Side-chain swaps in a nanobody designed against an SH3 domain-containing protein

The target is an SH3 domain-containing protein from Rhodocyclales.

Target sequence: MRRLSFAIALLCSMTSASALEFVSLANNAIVLDANSRLAKPQFILLKGTPVEQLVVLESWVKLREASGGIGWVERSAISATRSVIVTAPTADVRQAATPDAPVVFSVTRDLLLEPVDKPVGPWIKVRHRDGRSGFIEVRAVWGL

Starting nanobody, numbered sequentially along the chain: EVQLVESGGGLVQAGGSLRLSCVASGINLGSNLVAWYRQPPGNERDWVATIWLGVTFYADSVKGRFTVSRDNAKNTLYLQMNSLEPEDTATYYCWDQKYDIWGQGTLVTVSS

This is the structural model for those sequences.
Amino acid sequence: MRRLSFAIALLCSMTSASALEFVSLANNAIVLDANSRLAKPQFILLKGTPVEQLVVLESWVKLREASGGIGWVERSAISATRSVIVTAPTADVRQAATPDAPVVFSVTRDLLLEPVDKPVGPWIKVRHRDGRSGFIEVRAVWGL
Amino acid sequence: EVQLVESGGGLVQAGGSLRLSCVASGINLGSNLVAWYRQPPGNERDWVATIWLGVTFYADSVKGRFTVSRDNAKNTLYLQMNSLEPEDTATYYCWDQKYDIWGQGTLVTVSS
């Protein structure tokens, strides 16, 4: 008599906490002081602004923005699209990941950039909304 | 209060080893991008090593000699420095990218 052993493989999905830590706004959003539509408005964040997710609920997210502001938005205001914001007064975006490379363009505080790839040492490759790309120092941006 | 505090610097002979520590308080290093920089006497602050999400990067001048690591249970960043050279003489700083904060530095002096 053969015994039929059914091995049910439980797929243990390993979620990366880093993949959920930084996200961006899908639209312009009013940041509230509580997780309620009746809550008090605090400030506004623009579409594409990177944010740190502090608490993720079914319909609400508590977030932190680059200057330290904290509040709540509806989860529908969140996009998984990656973004970084310039925090330095000025910074250069260079053709290669070295301080000697030619400057492609310069940026100022609050400009939004798309991180194209993972950081390489002190550099990260970014893309401007107009299609130009290059390497910026990681210490000039926030949202990674 | 948020701060980073470096320690473990000192005087060491060429070829020797040191281990630097950077203890965070008021913040959690977690999975943040954290880095070591160094400032040689009379010079600008230069990048040394970065750790982010378990991936490490090193300046060419320290590859194979230095190892950056992080112990999240102790909220501490480390720099193991082996085969030290006089050119490694500098004040070493740790930096946390998420909070944009620096430690006050620890002096490493490598004598011949």

All structures here are models, and every effect on binding is computed from them rather than measured.

Problem: If the L33R/Q97V candidate were made, would it be expected to lose grip on the target?

Solution: Yes, its predicted grip loosens. In the starting binder, Leu33 of CDR1 rests against the target's Pro119 and Val138, while Gln97 of CDR3 skims Val138 and the stretch from Val141 to Leu144. The candidate has no reliable pose. Arginine's charge may suit that nonpolar patch poorly, but either swap could be responsible.

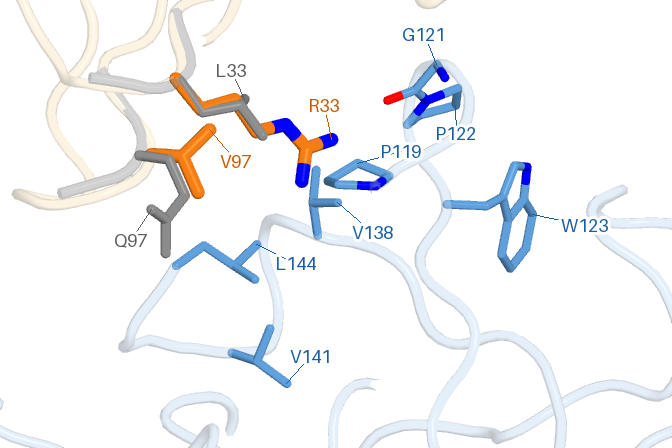
L33R/Q97V laid onto the earlier pose near target Pro119, Val138 and Leu144, with old side chains gray, new ones orange and target residues blue. Throughout, dashed lines are the polar contacts of just the one model drawn; a bond that most other predictions lack is treated as absent in the text.

Problem: What is the predicted impact of L33R/F57L on binding strength?

Solution: Predicted binding strength decreases. The binder's Phe57, in CDR2, normally lies against target Val120 and Gly121, and again no dependable pose emerges. Suspicion falls on the shared Arg33, though it is never tested alone.

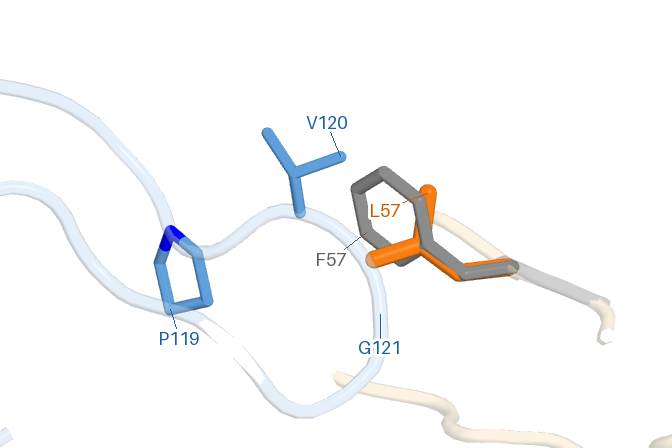
F57L laid onto the earlier pose beside target Pro119, Val120 and Gly121.

Problem: Does Q97N weaken or strengthen the modelled association with the target?

Solution: It strengthens it in the model. Where the binder's glutamine only brushes the surface, asparagine hydrogen-bonds to the backbone of target Val141. Being one carbon shorter probably puts the amide in a better position. This becomes the best design so far.

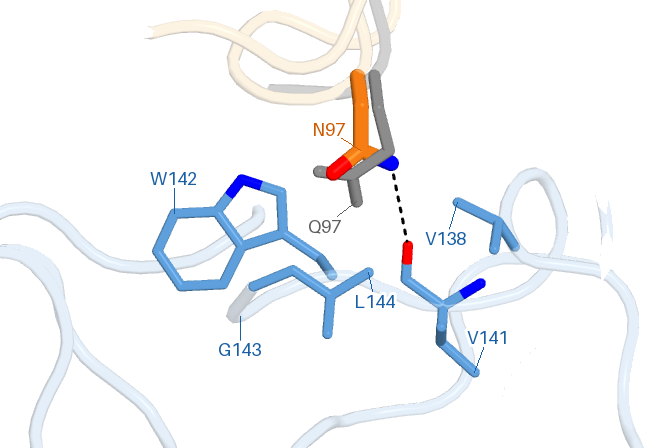
Q97N among target Val138, Val141, Trp142 and Leu144.

Problem: Would adding L33F/W52Y be expected to loosen the binder's grip?

Solution: No, its predicted grip tightens greatly. The binder's Phe33 keeps leucine's contacts with target Pro119 and Val138 and also reaches Leu144. In CDR2, Tyr52 sits against Pro119 as tryptophan did. Fuller coverage of the nonpolar patch is a plausible cause, although the swaps share the credit. Both are carried forward.

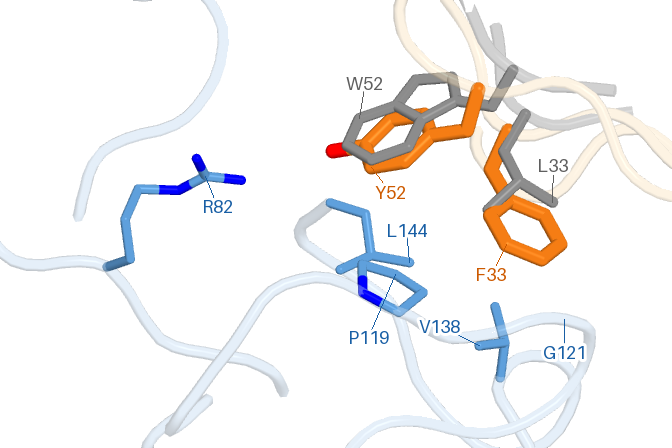
L33F/W52Y near target Pro119, Val138 and Leu144.

Problem: How does F33W/Y99K affect predicted binding strength?

Solution: Predicted binding strength falls sharply, and the model finds no convincing pose. Tryptophan may be too bulky for Phe33's place. In CDR3, lysine replaces the binder's Tyr99, which leans on target Arg64, and could bring like charges together. These possibilities cannot be separated.

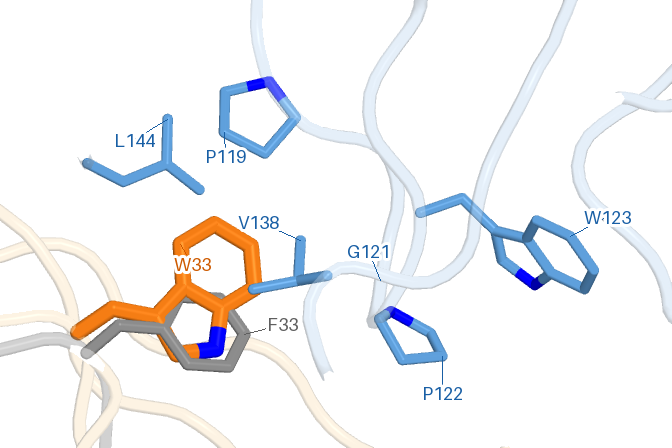
F33W near target Pro119, Trp123, Val138 and Leu144.

Problem: Is F33L/F57A predicted to weaken or strengthen the association?

Solution: It is predicted to weaken it. The binder's Leu33 still meets target Pro119 and Val138 but misses Leu144. Its Ala57 only grazes Gly121, where phenylalanine covered Val120 and Gly121. Both swaps give up packing, so both may contribute.

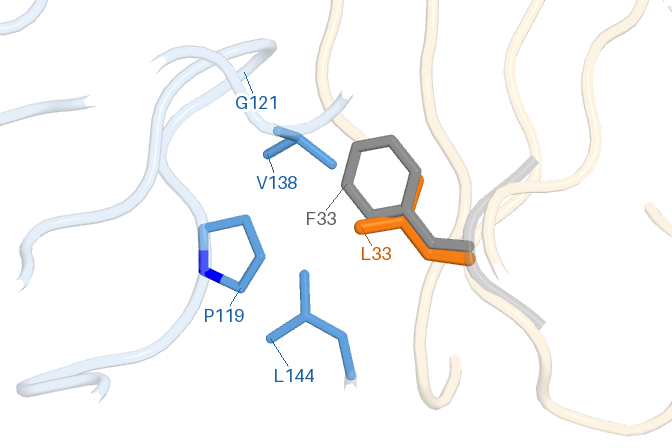
F33L beside target Pro119, Val138 and Leu144.

Problem: Would an F33A/L53Q candidate be expected to lose its hold?

Solution: Yes, its predicted hold loosens greatly, with no trustworthy pose. The binder's Leu53, in CDR2, has no lasting target contact to lose. The likelier cause is removal of the Phe33 ring from target Pro119, Val138 and Leu144.

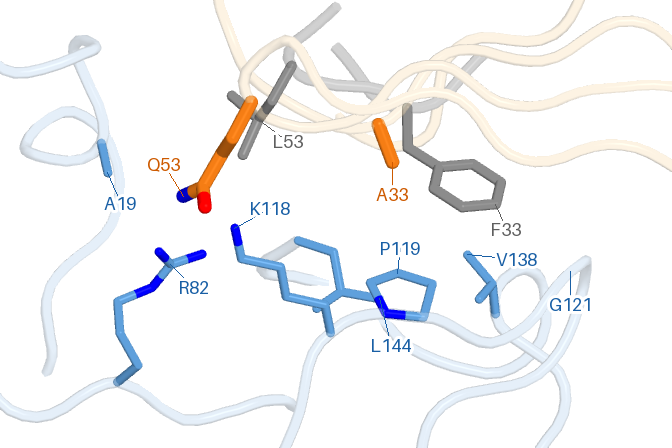
F33A/L53Q near target Lys118, Pro119, Val138 and Leu144.

Problem: What does N97Q do to predicted binding strength?

Solution: Predicted binding strength drops steeply. In the best design so far, the binder's Asn97 hydrogen-bonds to the backbone of target Val138 and Val141. Glutamine gives up those bonds and settles against Leu144, while the binder's Phe33 loses that contact. With the same amide on a longer arm, the difference appears to be geometry.

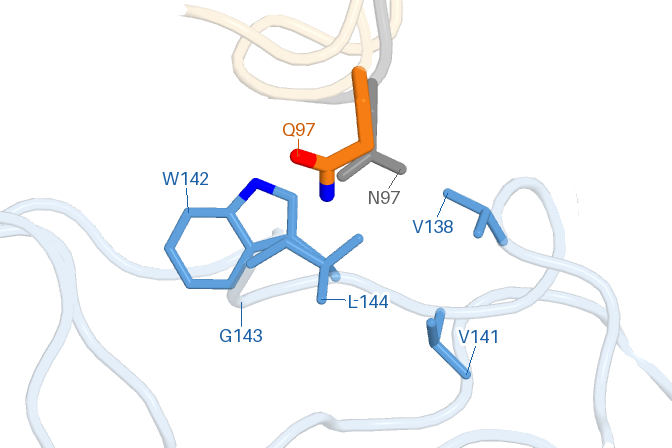
N97Q among target Val138, Val141 and Leu144.

Problem: Does Y99E weaken or strengthen the computed association?

Solution: It weakens the computed association greatly. The binder's Glu99 forms a salt bridge with target Arg64, but tyrosine's packing there is gone, and Phe33 also loses touch with target Leu144. An exposed salt bridge often gains little over contact with water, and may not make up for a ring against arginine.

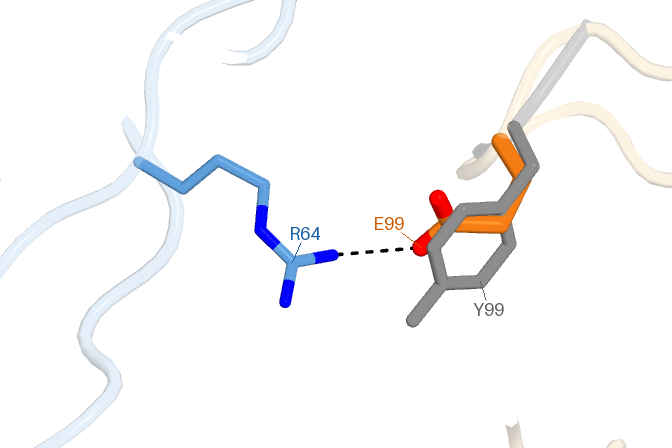
Y99E beside target Arg64.

Problem: If L53S/N97Q were made, would its grip be expected to slacken?

Solution: Yes, its predicted grip slackens greatly. Like leucine, the binder's Ser53 has no persistent target contact. Gln97 again trades backbone hydrogen bonds for contact with target Leu144, which Phe33 loses. Since N97Q does this alone, it probably accounts for the result.

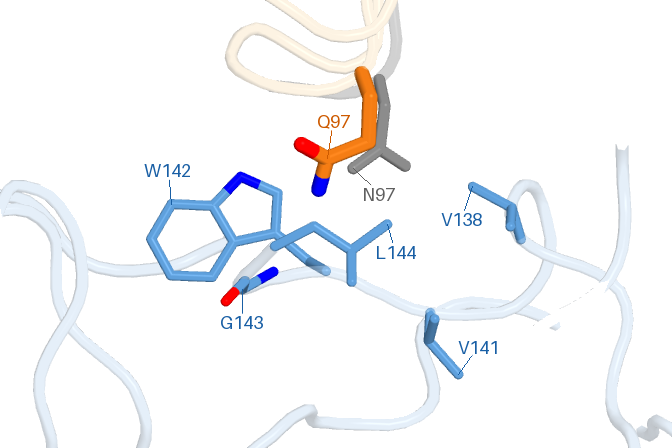
N97Q near target Val138, Val141, Trp142 and Leu144.

Problem: What is the expected impact of N97L on binding strength?

Solution: Expected binding strength decreases greatly, and no pose can be placed with confidence. Leucine is close to asparagine in size, but its side chain cannot hydrogen-bond to the backbone of target Val138 and Val141. Size alone seems insufficient here.

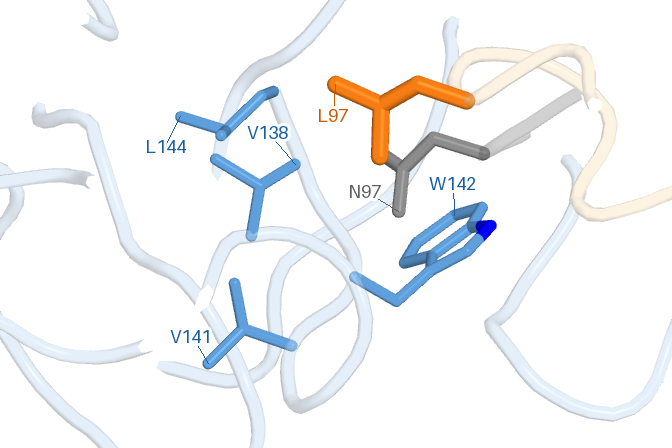
N97L near target Val138, Val141 and Leu144.

Problem: Does T50S/L53A weaken or strengthen the predicted association?

Solution: It strengthens the predicted association. In the binder's CDR2, Thr50 lightly touches target Gly121 and Pro122, and Ser50 brushes only Gly121. Neither leucine nor alanine at position 53 engages the target steadily, so the contacts do not explain the gain. Both swaps join the best design so far.

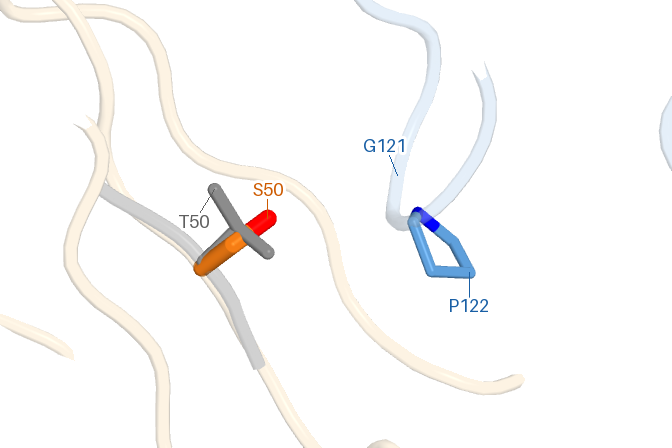
T50S beside target Gly121 and Pro122.

Problem: Would Y99W be expected to cost the binder its grip?

Solution: No, its predicted grip stays about the same. The binder's Trp99 rests on target Arg64 just as tyrosine does, suggesting that either aromatic face serves. Tyr99 stays.

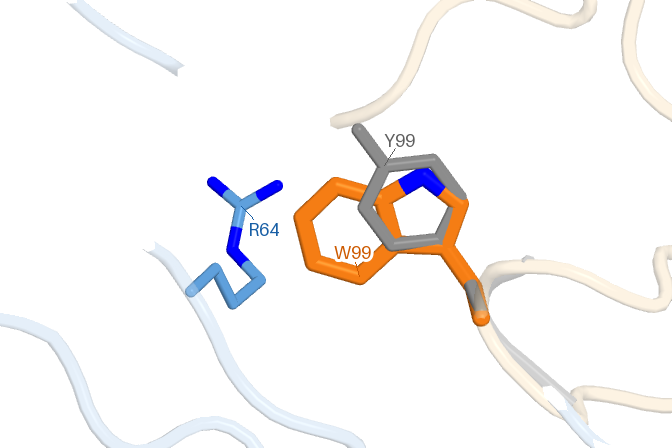
Y99W beside target Arg64.

Problem: How does predicted binding strength respond to W95E/K98F?

Solution: Predicted binding strength falls heavily, leaving no credible pose. In CDR3, the binder's Trp95 packs against target Val138 and Arg139. Its Lys98 forms salt bridges with target Glu21 and Glu52, lies against Phe22 and Glu52, and makes a backbone hydrogen bond with Trp142. Losing either the large ring or the positive charge could explain the result.

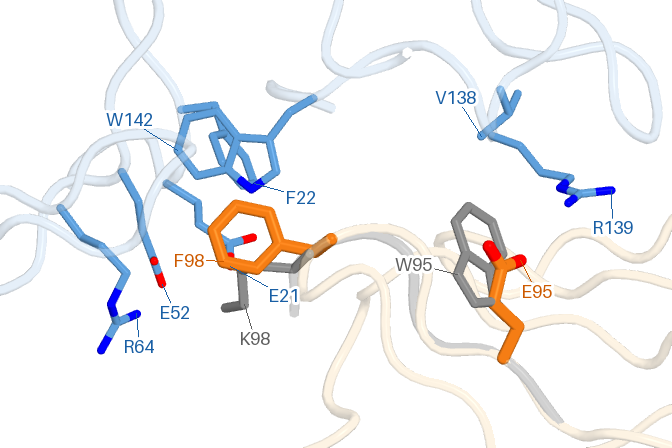
W95E/K98F laid onto the earlier pose near target Glu21, Phe22, Glu52, Val138 and Arg139.

Problem: With Ser50 and Ala53 now in the binder, does N97L weaken or strengthen the modelled association?

Solution: It weakens the modelled association greatly. This time there is a pose to inspect. The binder's Leu97 keeps asparagine's packing against target Val138 and adds Leu144, but the backbone hydrogen bonds vanish and Phe33 loses Leu144. As with glutamine, position 97 may be crowding out its neighbor.

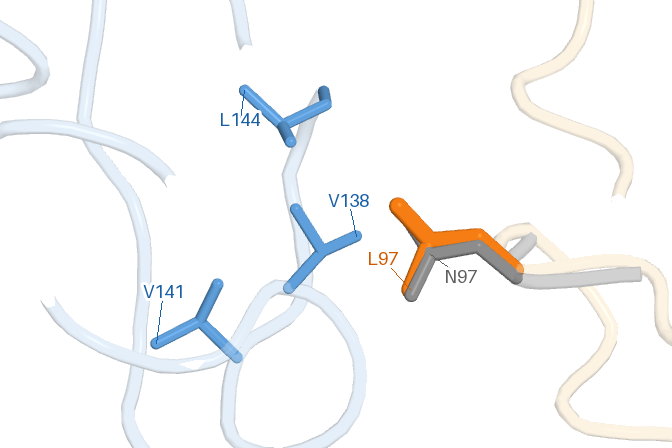
N97L among target Val138, Val141 and Leu144.

Problem: If the F33Y candidate were made, would it be expected to lose grip?

Solution: No, its predicted grip is essentially unchanged. The binder's Tyr33 keeps the contacts with target Pro119, Val138 and Leu144 and adds a hydrogen bond to the Gly121 backbone. That bond may only repay the cost of taking the hydroxyl out of water. Phe33 stays.

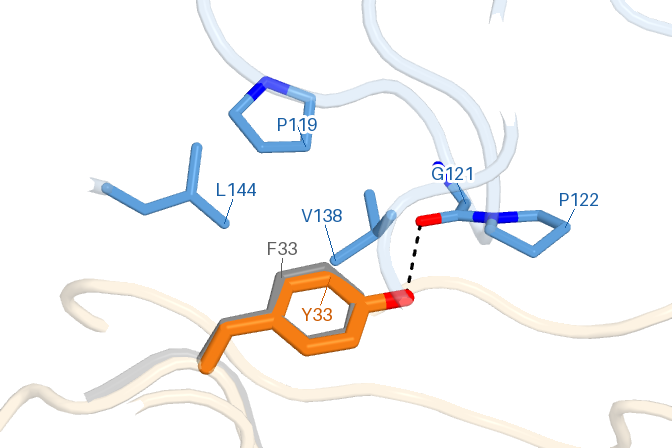
F33Y near target Pro119, Gly121, Val138 and Leu144.

The best design overall carries L33F/T50S/W52Y/L53A/Q97N. It is predicted to bind far better than the starting nanobody, with a confidently modelled interface.

Final sequence: EVQLVESGGGLVQAGGSLRLSCVASGINLGSNFVAWYRQPPGNERDWVASIYAGVTFYADSVKGRFTVSRDNAKNTLYLQMNSLEPEDTATYYCWDNKYDIWGQGTLVTVSS

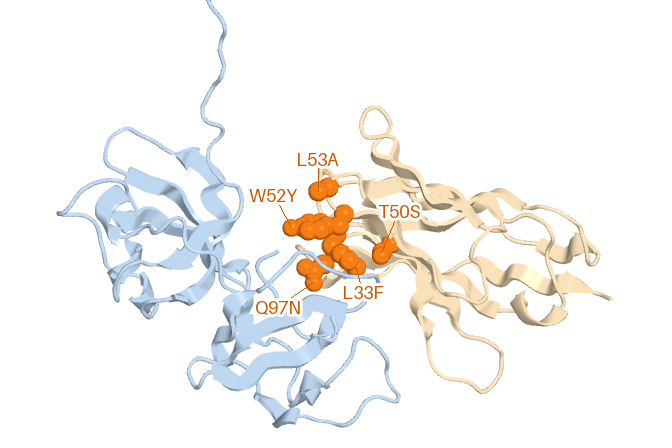
The final complex, with the target pale blue, the binder pale orange and the side chains that differ from the start as orange spheres.

What does this target want from a binder? The predictions favor phenylalanine or tyrosine at binder position 33, spanning target Pro119, Val138 and Leu144. At 97 they favor asparagine, whose short amide bonds to the backbone of target Val138 and Val141. At 99 they favor tyrosine or tryptophan against target Arg64.

Other binder positions carry the modelled interface but are not tested singly. Lys98 supplies a positive charge for target Glu21 and Glu52. Tyr52 packs against Pro119 and Leu144 and bonds to the Leu144 backbone. Phe57 and framework Trp47 cover the Val120 to Pro122 loop, Trp95 meets Val138 and Arg139, and framework Tyr37 and Trp102 also rest on Arg139. Serine at 50 and alanine at 53 are favored as a pair, for reasons that remain unclear.

The predictions argue against glutamine or leucine at 97 and glutamate at 99. Less firmly, since these come only in paired swaps, they discourage arginine, alanine, leucine or tryptophan at 33, lysine at 99, smaller side chains at 57, and giving up Trp95 and Lys98. A new salt bridge or hydrogen bond need not improve predicted binding, especially when existing packing is lost along the way.